How does a binder grip a surface that is part grease and part charge? This site on an SCP2 sterol-binding domain-containing protein from an Alphaproteobacteria bacterium sets oily helical side chains beside a strand bearing lysines. Covering it displaces water, and any polar group buried along the way needs a new partner.

The target: MTLDTLIARFQDKLKTHPDFRATVKFDLGADGILLVDSTSRPGKVAAQDGEAQLTLTLAKDLLLGFMAGTKDPNVAYLTGKLKVKGPMGLAMKLNALLED

The starting binder, a nanobody: QVQLVESGGGSVQAGGSLRLSCAASGKPDYLYGMGWFRQAPGKEREGVAALARFISFIYYADSVKGRFTVSLDNAKNTVYLQMNSLKPEDTALYYCAAADDTVSEAYKEKQFRYWGQGTQVTVSA

Modelled complex:
């Protein structure tokens, strides 16, 4: 499993959600950091650290499960497997994007 | 800096009702959890109810289930605790608390960074 799959899937999600305009960091622990910047178009997704409005902390396999529709972000949040920091309104928009 | 202001405490006879309010200011859009704790004299502070705002999940301590109800007014960033069928053992100093991080199924005190000054609830027999 590599971050290249996640990068590709997020680039596709950004194309179908053009009104999502934010900087988001996914802290995957030992698997690294995925930085999404959709504040301008085309949105950028890269395996790098940086400043972001919103930080999600979770396992890489869990994020892959969100993108594949095999894992529920709400269940992960409730059970503490997904941690979210940043403006809650933005987190809710991201959650909706992930569930779509 | 987040500030929490409680109100609504007071004295009531057993079987009565009270409604506590807690208004959050400062950075309320960063608060993922809000909840109520209480401390009776000589006892440790305990969780009463907590709201995980992100997914609209509410937890209640077993001792208050069916009697207490938490609700949220997002427009006012205010959480309420409706306390019905009050018992003398509900007598305590009630604290509003807020978390700026994930509030999972746990509602332990250490997850909550911001605290109000407390409002006294006294239930006489």
């Amino acid at each position: 499993m590599t971050l290249d799959t996640l990068i590709a899937r997020f680039q596709d999600k950004l194309k179908t959600h053009p009104d999502f305009r934010a900087t988001v960091k996914f802290d995957l622990g030992a698997d690294g950091i995925l930085l999404v910047d959709s504040t301008s178009r085309p949105g950028k997704v890269a395996a790098q650290d940086g400043e972001a409005q919103l930080t999600l902390t979770l396992a890489k396999d869990l994020l892959l499960g969100f993108m594949a529709g095999t894992k529920d972000p709400n269940v992960a949040y409730l059970t503490g497997k997904l941690k979210v920091k940043g403006p809650m309104g933005l987190a809710m928009k991201l959650n909706a994007l992930l569930e779509d | 800096q987040v500030q929490l202001v409680e109100s609504g405490g007071g004295s009531v006879q057993a079987g009565g009702s009270l409604r506590l309010s807690c208004a959050a200011s400062g950075k309320p859009d960063y608060l993922y959890g809000m909840g109520w704790f209480r401390q009776a004299p000589g006892k440790e502070r305990e969780g009463v109810a907590a709201l995980a705002r992100f997914i609209s999940f509410i937890y209640y301590a077993d001792s208050v289930k069916g009697r207490f109800t938490v609700s949220l007014d997002n427009a006012k960033n205010t959480v309420y605790l409706q306390m019905n069928s009050l018992k003398p053992e509900d007598t305590a100093l009630y604290y509003c608390a807020a978390a700026d991080d994930t509030v999972s199924e746990a509602y332990k005190e250490k997850q909550f960074r911001y605290w109000g000054q407390g409002t006294q609830v006294t239930v006489s027999a």

Numbering runs sequentially along each chain rather than by an antibody scheme. Every structure and binding effect here is a prediction, not an experimental finding. Edits are always to the nanobody, in or beside its three CDR loops, and each mutant is made from and compared with the current lead. That is initially the starting design, which has no reliably predicted placement on the target.

What does Y30→S + S104→T + E105→G do? Computed binding goes down. CDR1 loses a ring and CDR3 a charge, but neither version docks convincingly, so contacts cannot say why.

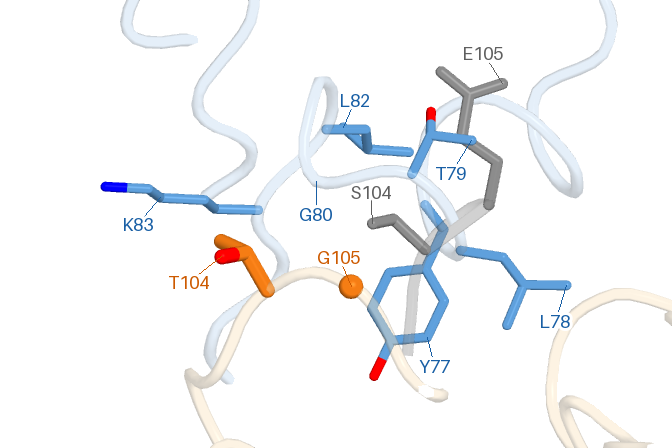
S104→T and E105→G near target Y77, L78 and K83, with the old binder laid onto the new pose, old side chains gray, new ones orange and target residues blue. These views use one predicted model apiece and draw its polar contacts as dashes; the text follows the consensus of the predictions, so the two can differ.

How about F54→H + E105→W? This pair is predicted to weaken binding. With a more polar ring in CDR2 and a bulky one in CDR3, the placement stays uncertain.

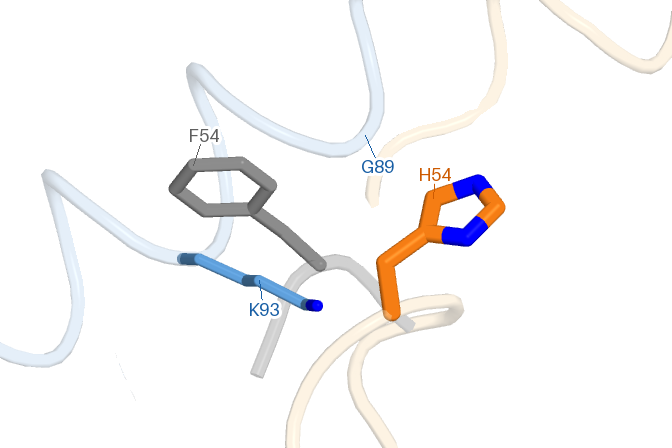
F54→H near target G89 and K93, with the old binder laid onto the new pose.

Where does D29→P + L31→F + I55→H lead? Computed binding falls. Proline restricts CDR1 and two aliphatic side chains become rings, yet no dependable interface emerges.

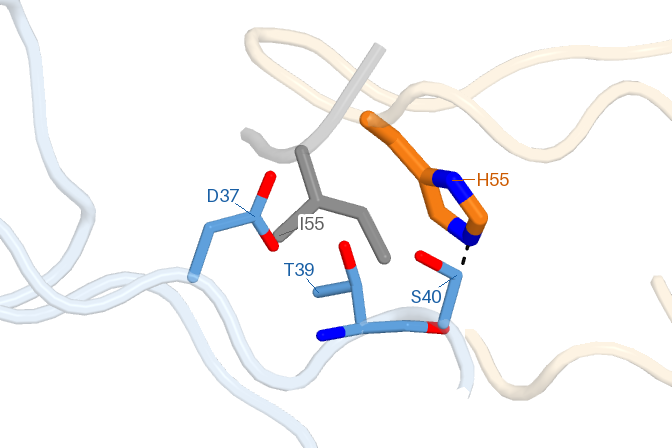
I55→H near target D37, T39 and S40, with the old binder laid onto the new pose.

And D29→G + F54→W? The prediction is weaker binding. A more flexible CDR1 and a larger CDR2 ring leave the docking unresolved.

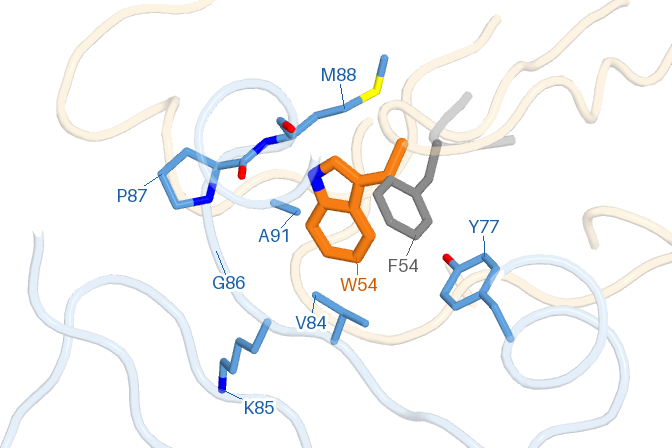
F54→W with target Y77, V84, M88 and A91.

What comes of Y30→P + L31→G? Computed binding goes down. Two large CDR1 side chains are gone, and there are no trustworthy contacts to interpret.

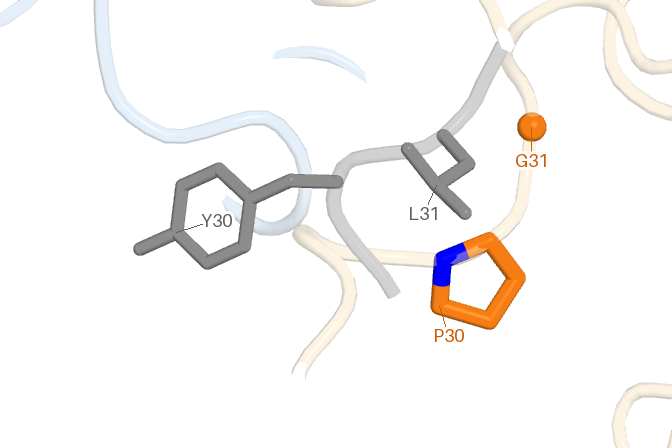
Y30→P and L31→G, with the old binder laid onto the new pose and no target residue close enough to draw.

How does Y32→Q + I55→V fare? Computed binding goes up sharply, and this mutant becomes the current lead. A well-defined complex appears. In CDR1, Q32 hydrogen-bonds to target Y77 and the backbone of V84 while resting against M88. In CDR2, V55 nestles against the target's helical N74, Y77 and L78.

Glutamine's amide can both donate and accept hydrogen bonds, which plausibly suits the polar groups on this oily surface, while valine supplies compact hydrophobic contact. The edits arrive together, so neither gets sole credit.

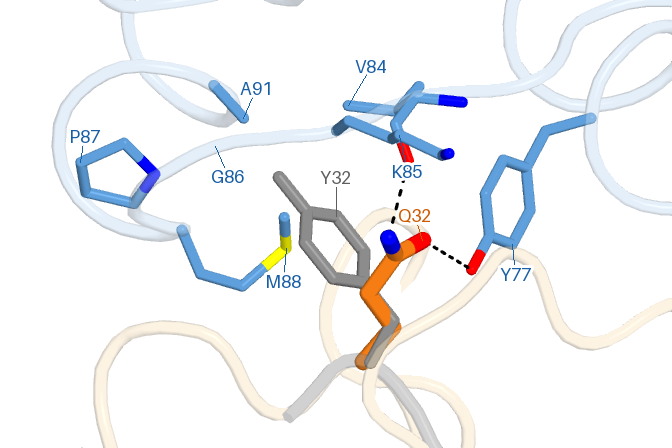
Y32→Q with target Y77, V84 and M88.

What happens with R53→P + D101→E + S104→T? The trio is predicted to weaken binding greatly. R53 only grazed target M92, whereas P53 lies against Y77 and M88, but the binder's Q32 loses its own contact with M88. In CDR3, E101 gives up aspartate's faint touch on target V84 and K85, and position 104 still just brushes L78. Proline may gain its contacts at a neighboring loop's expense.

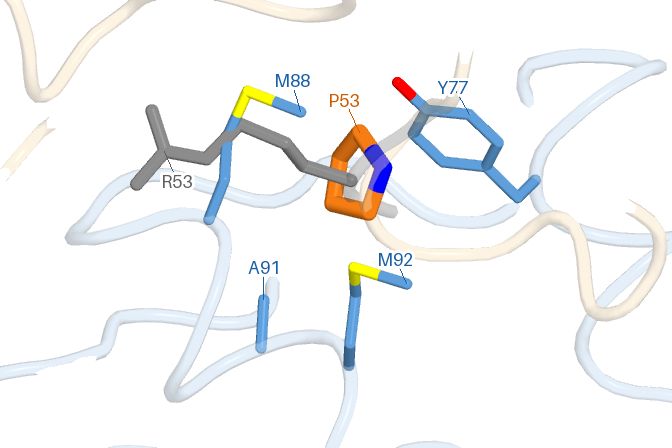
R53→P near target Y77, M88 and M92, with the old binder laid onto the new pose.

What about D29→W + V55→M + E105→S? Computed binding drops steeply, and the docking becomes unreliable. In the lead, D29 and E105 form backbone hydrogen bonds with target M88 and L78 respectively, and E105 also leans on L78. New side chains might disturb those loop shapes, or methionine may be too long for valine's spot.

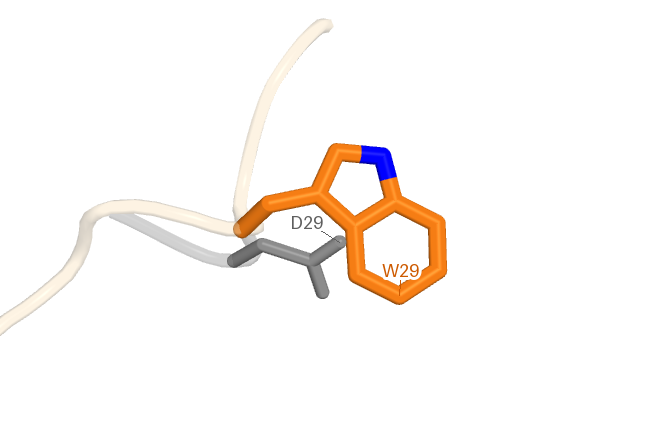
D29→W, with the mutant laid onto the earlier design's pose and no target residue close enough to draw.

How does D29→L + V55→I + E105→L compare? Much weaker binding is predicted. The same three contact points all become more hydrophobic, and no clear placement survives. Extra grease is apparently not enough, though the cost cannot be assigned to one edit.

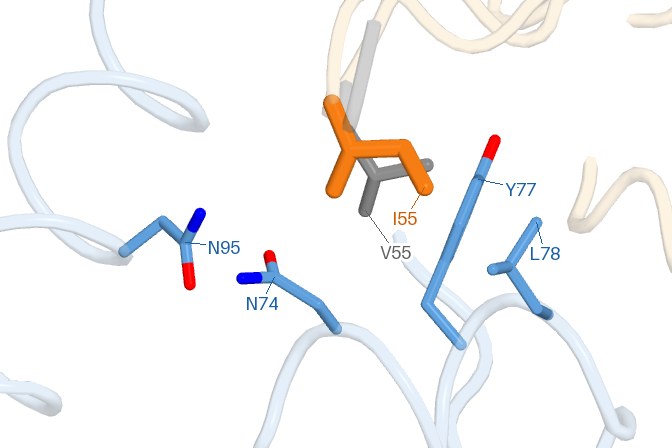
V55→I with target N74, Y77, L78 and N95.

What is the effect of F54→L + S56→G? Computed binding goes down. F54 sat against target Y77, L82, V84, A91 and N95; leucine trades L82 and N95 for M88 and M92. Position 56 makes no lasting contact either way. The contacts offer no clear cause, although glycine could loosen CDR2.

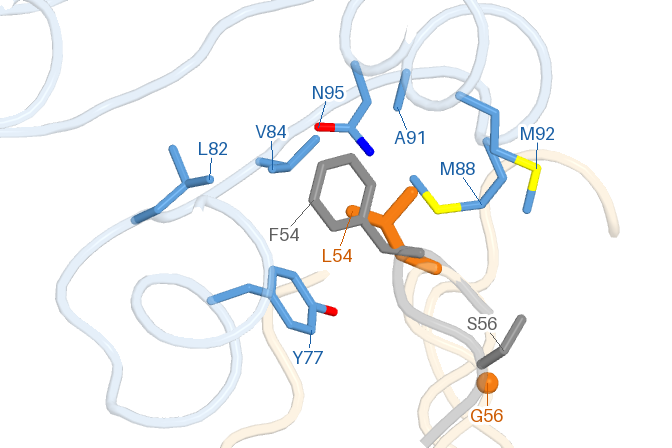
F54→L and S56→G with target Y77, L82, V84, M88, A91 and M92.

And F54→L + D101→E? This too is predicted to weaken binding. Here L54 reaches only target Y77, A91 and M92. E101 drifts from V84 and K85, and the binder's V103 loses its backbone hydrogen bond to Y77. The longer acid may sit poorly in CDR3, but it is never tested alone.

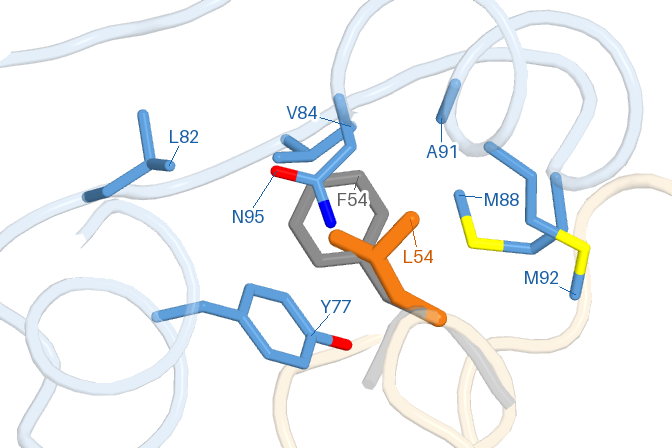
F54→L with target Y77, V84, A91 and M92.

What follows from D29→N + V55→I + T102→I? Computed binding goes down a long way. N29 keeps the backbone bond to target M88, I55 touches the same residues as valine, and the binder's R53 gains contact with M88. But T102 had rested on target Y77 and K83 and hydrogen-bonded to the V84 backbone, and isoleucine keeps only Y77. The binder's V103 and E105 also lose their backbone bonds to Y77 and L78. Threonine's missing hydroxyl is a reasonable suspect, since isoleucine has no polar group to replace it.

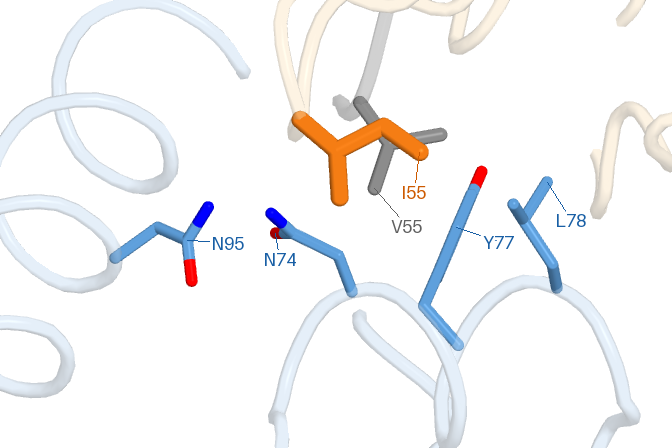
V55→I with target N74, Y77, L78 and N95.

What does D29→P + S104→D bring? A large loss of binding is predicted, with no settled complex. Proline lacks a backbone NH and could distort the stretch that bonds to target M88. Aspartate, meanwhile, puts a charge where serine skimmed the oily L78.

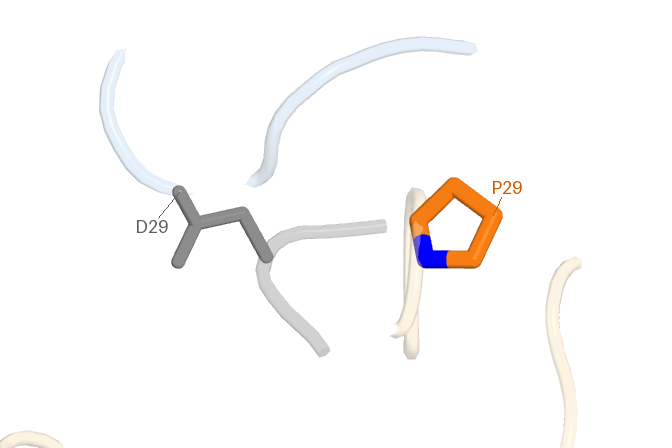
D29→P, with the mutant laid onto the earlier design's pose and no target residue close enough to draw.

How about F54→L + A99→T + A106→Y? These edits are predicted to strengthen binding, and all three carry forward in the current lead. L54 swaps the ring's contacts with target L82 and N95 for M88 and M92, keeping Y77, V84 and A91. In CDR3, T99 stays off the target like the alanine before it, while Y106 newly brushes Y77 and L78.

Elsewhere on the binder, D100 gains a salt bridge to target K85, Q32 adds contact with V84, and R53 settles against M88, though V103 and E105 lose their backbone bonds. Since F54→L also appeared in two losing mutants, the gain may depend on the other edits repositioning CDR3.

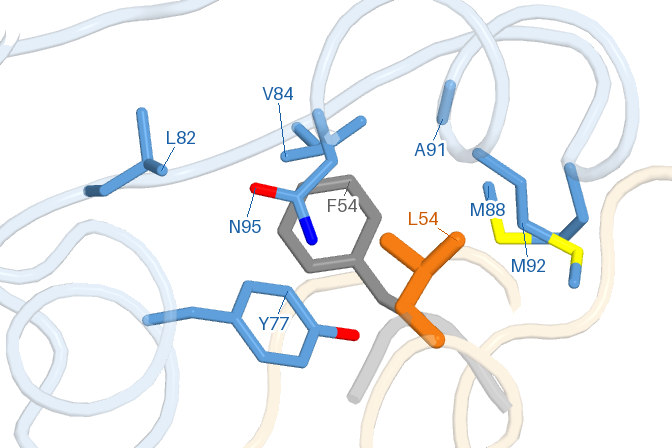
F54→L with target Y77, V84, M88, A91 and M92.

What does V103→I + R113→Q do? Computed binding declines. Glutamine removes a positive charge from beside target K85, which ought to ease repulsion. However, I103 loses valine's light contact with Y77 and L78, and the binder's R53 comes off M88. Those losses may outweigh any electrostatic relief.

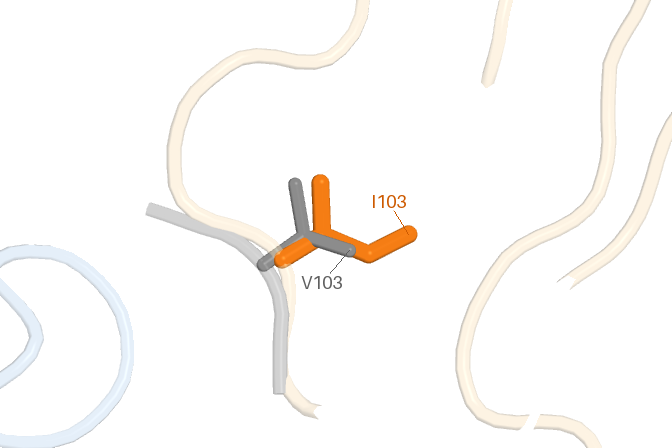
V103→I, with no target residue close enough to draw.

Where does D29→P + A52→G + L54→S land? Computed binding plunges, and the docking turns uncertain. Serine is too small and polar to mimic leucine's hydrophobic contact, a likely cost. Proline again alters the backbone that met target M88, while A52 had no stable contact to lose.

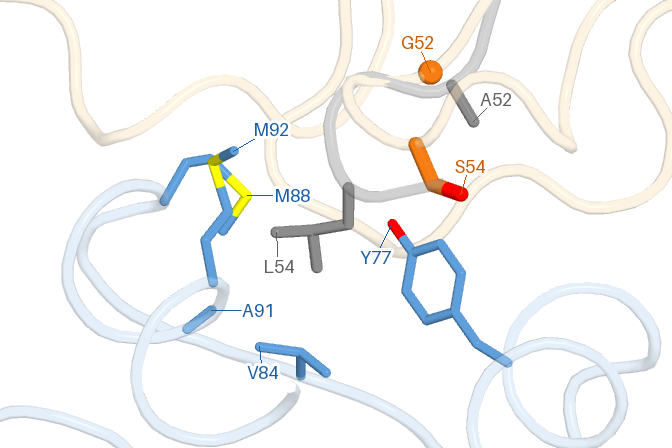
L54→S and A52→G near target Y77, V84, M88, A91 and M92, with the mutant laid onto the earlier design's pose.

What about Y30→S + D101→Q + T102→F? Binding is predicted to weaken severely, with no reliable placement left. The edits remove a ring lying on the target's G86–P87 loop, a charge that in this lead pairs with K85, and the hydroxyl beside the V84 backbone. Any of them could matter.

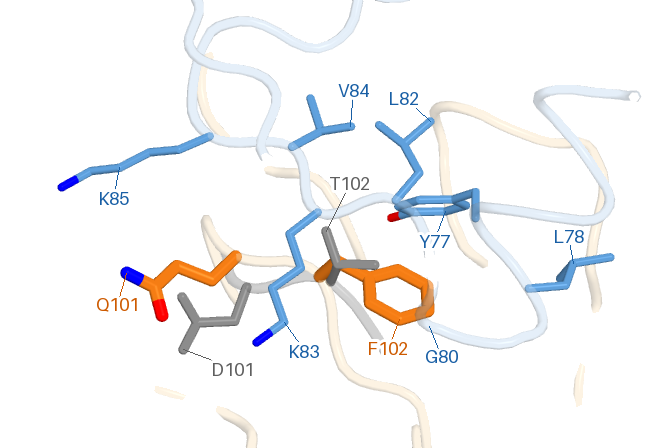
T102→F and D101→Q with target Y77, K83, V84 and K85.

And D29→P + L31→E + L54→Y? Computed binding goes down sharply, and the complex is again ill-defined. Besides the proline, a charge replaces a leucine that grazed target M88, and tyrosine brings a hydroxyl to the hydrophobic patch. Phenylalanine was accommodated there earlier, so ring size alone is a doubtful explanation.

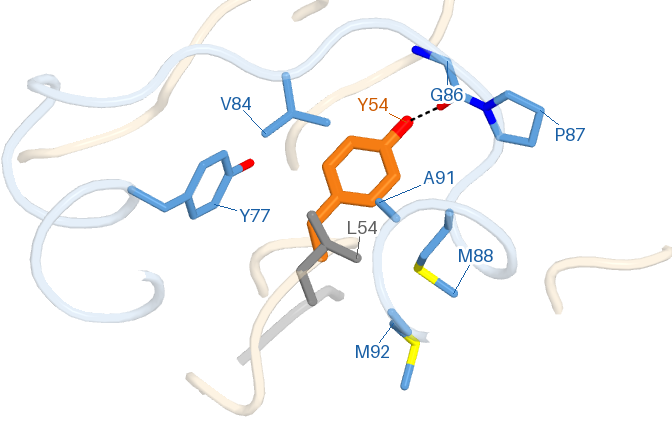
L54→Y with target Y77, V84, M88, A91 and M92.

The best design overall carries Y32→Q + F54→L + I55→V + A99→T + A106→Y. It has a confidently modelled interface and far stronger predicted binding than the start.

Its sequence: QVQLVESGGGSVQAGGSLRLSCAASGKPDYLQGMGWFRQAPGKEREGVAALARLVSFIYYADSVKGRFTVSLDNAKNTVYLQMNSLKPEDTALYYCAATDDTVSEYYKEKQFRYWGQGTQVTVSA

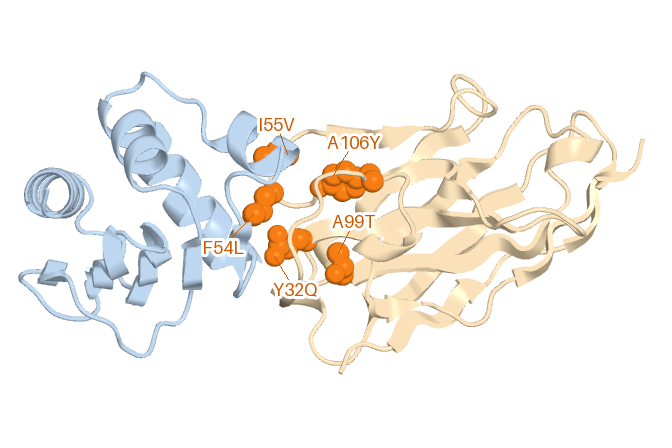
The whole final complex, with the target pale blue, the binder pale orange and side chains that differ from the start as orange spheres.

So what does this target want? The predictions favor moderate-sized hydrophobic side chains in CDR2: L54 on the patch formed by target Y77, V84, M88, A91 and M92, and V55 against N74, Y77 and L78. Around them, the binder's F57 covers target L78, R53 rests on M88, and Y30 lies over G86 and P87.

They also favor polar partners for the target's strand. The binder's Q32 and T102 both hydrogen-bond to the V84 backbone, Q32 also bonds to Y77, and the short acids D100 and D101 pair with K85. D29 anchors CDR1 to target M88 through its backbone.

Judging from combined edits, the things to avoid are proline or bulky hydrophobics at binder position 29, anything larger than valine at 55, hydroxyl-bearing replacements at 54, and the loss of aspartate at 101 or threonine at 102. The computed preference is for grease against the helices, with hydrogen bonds and negative charge along the strand.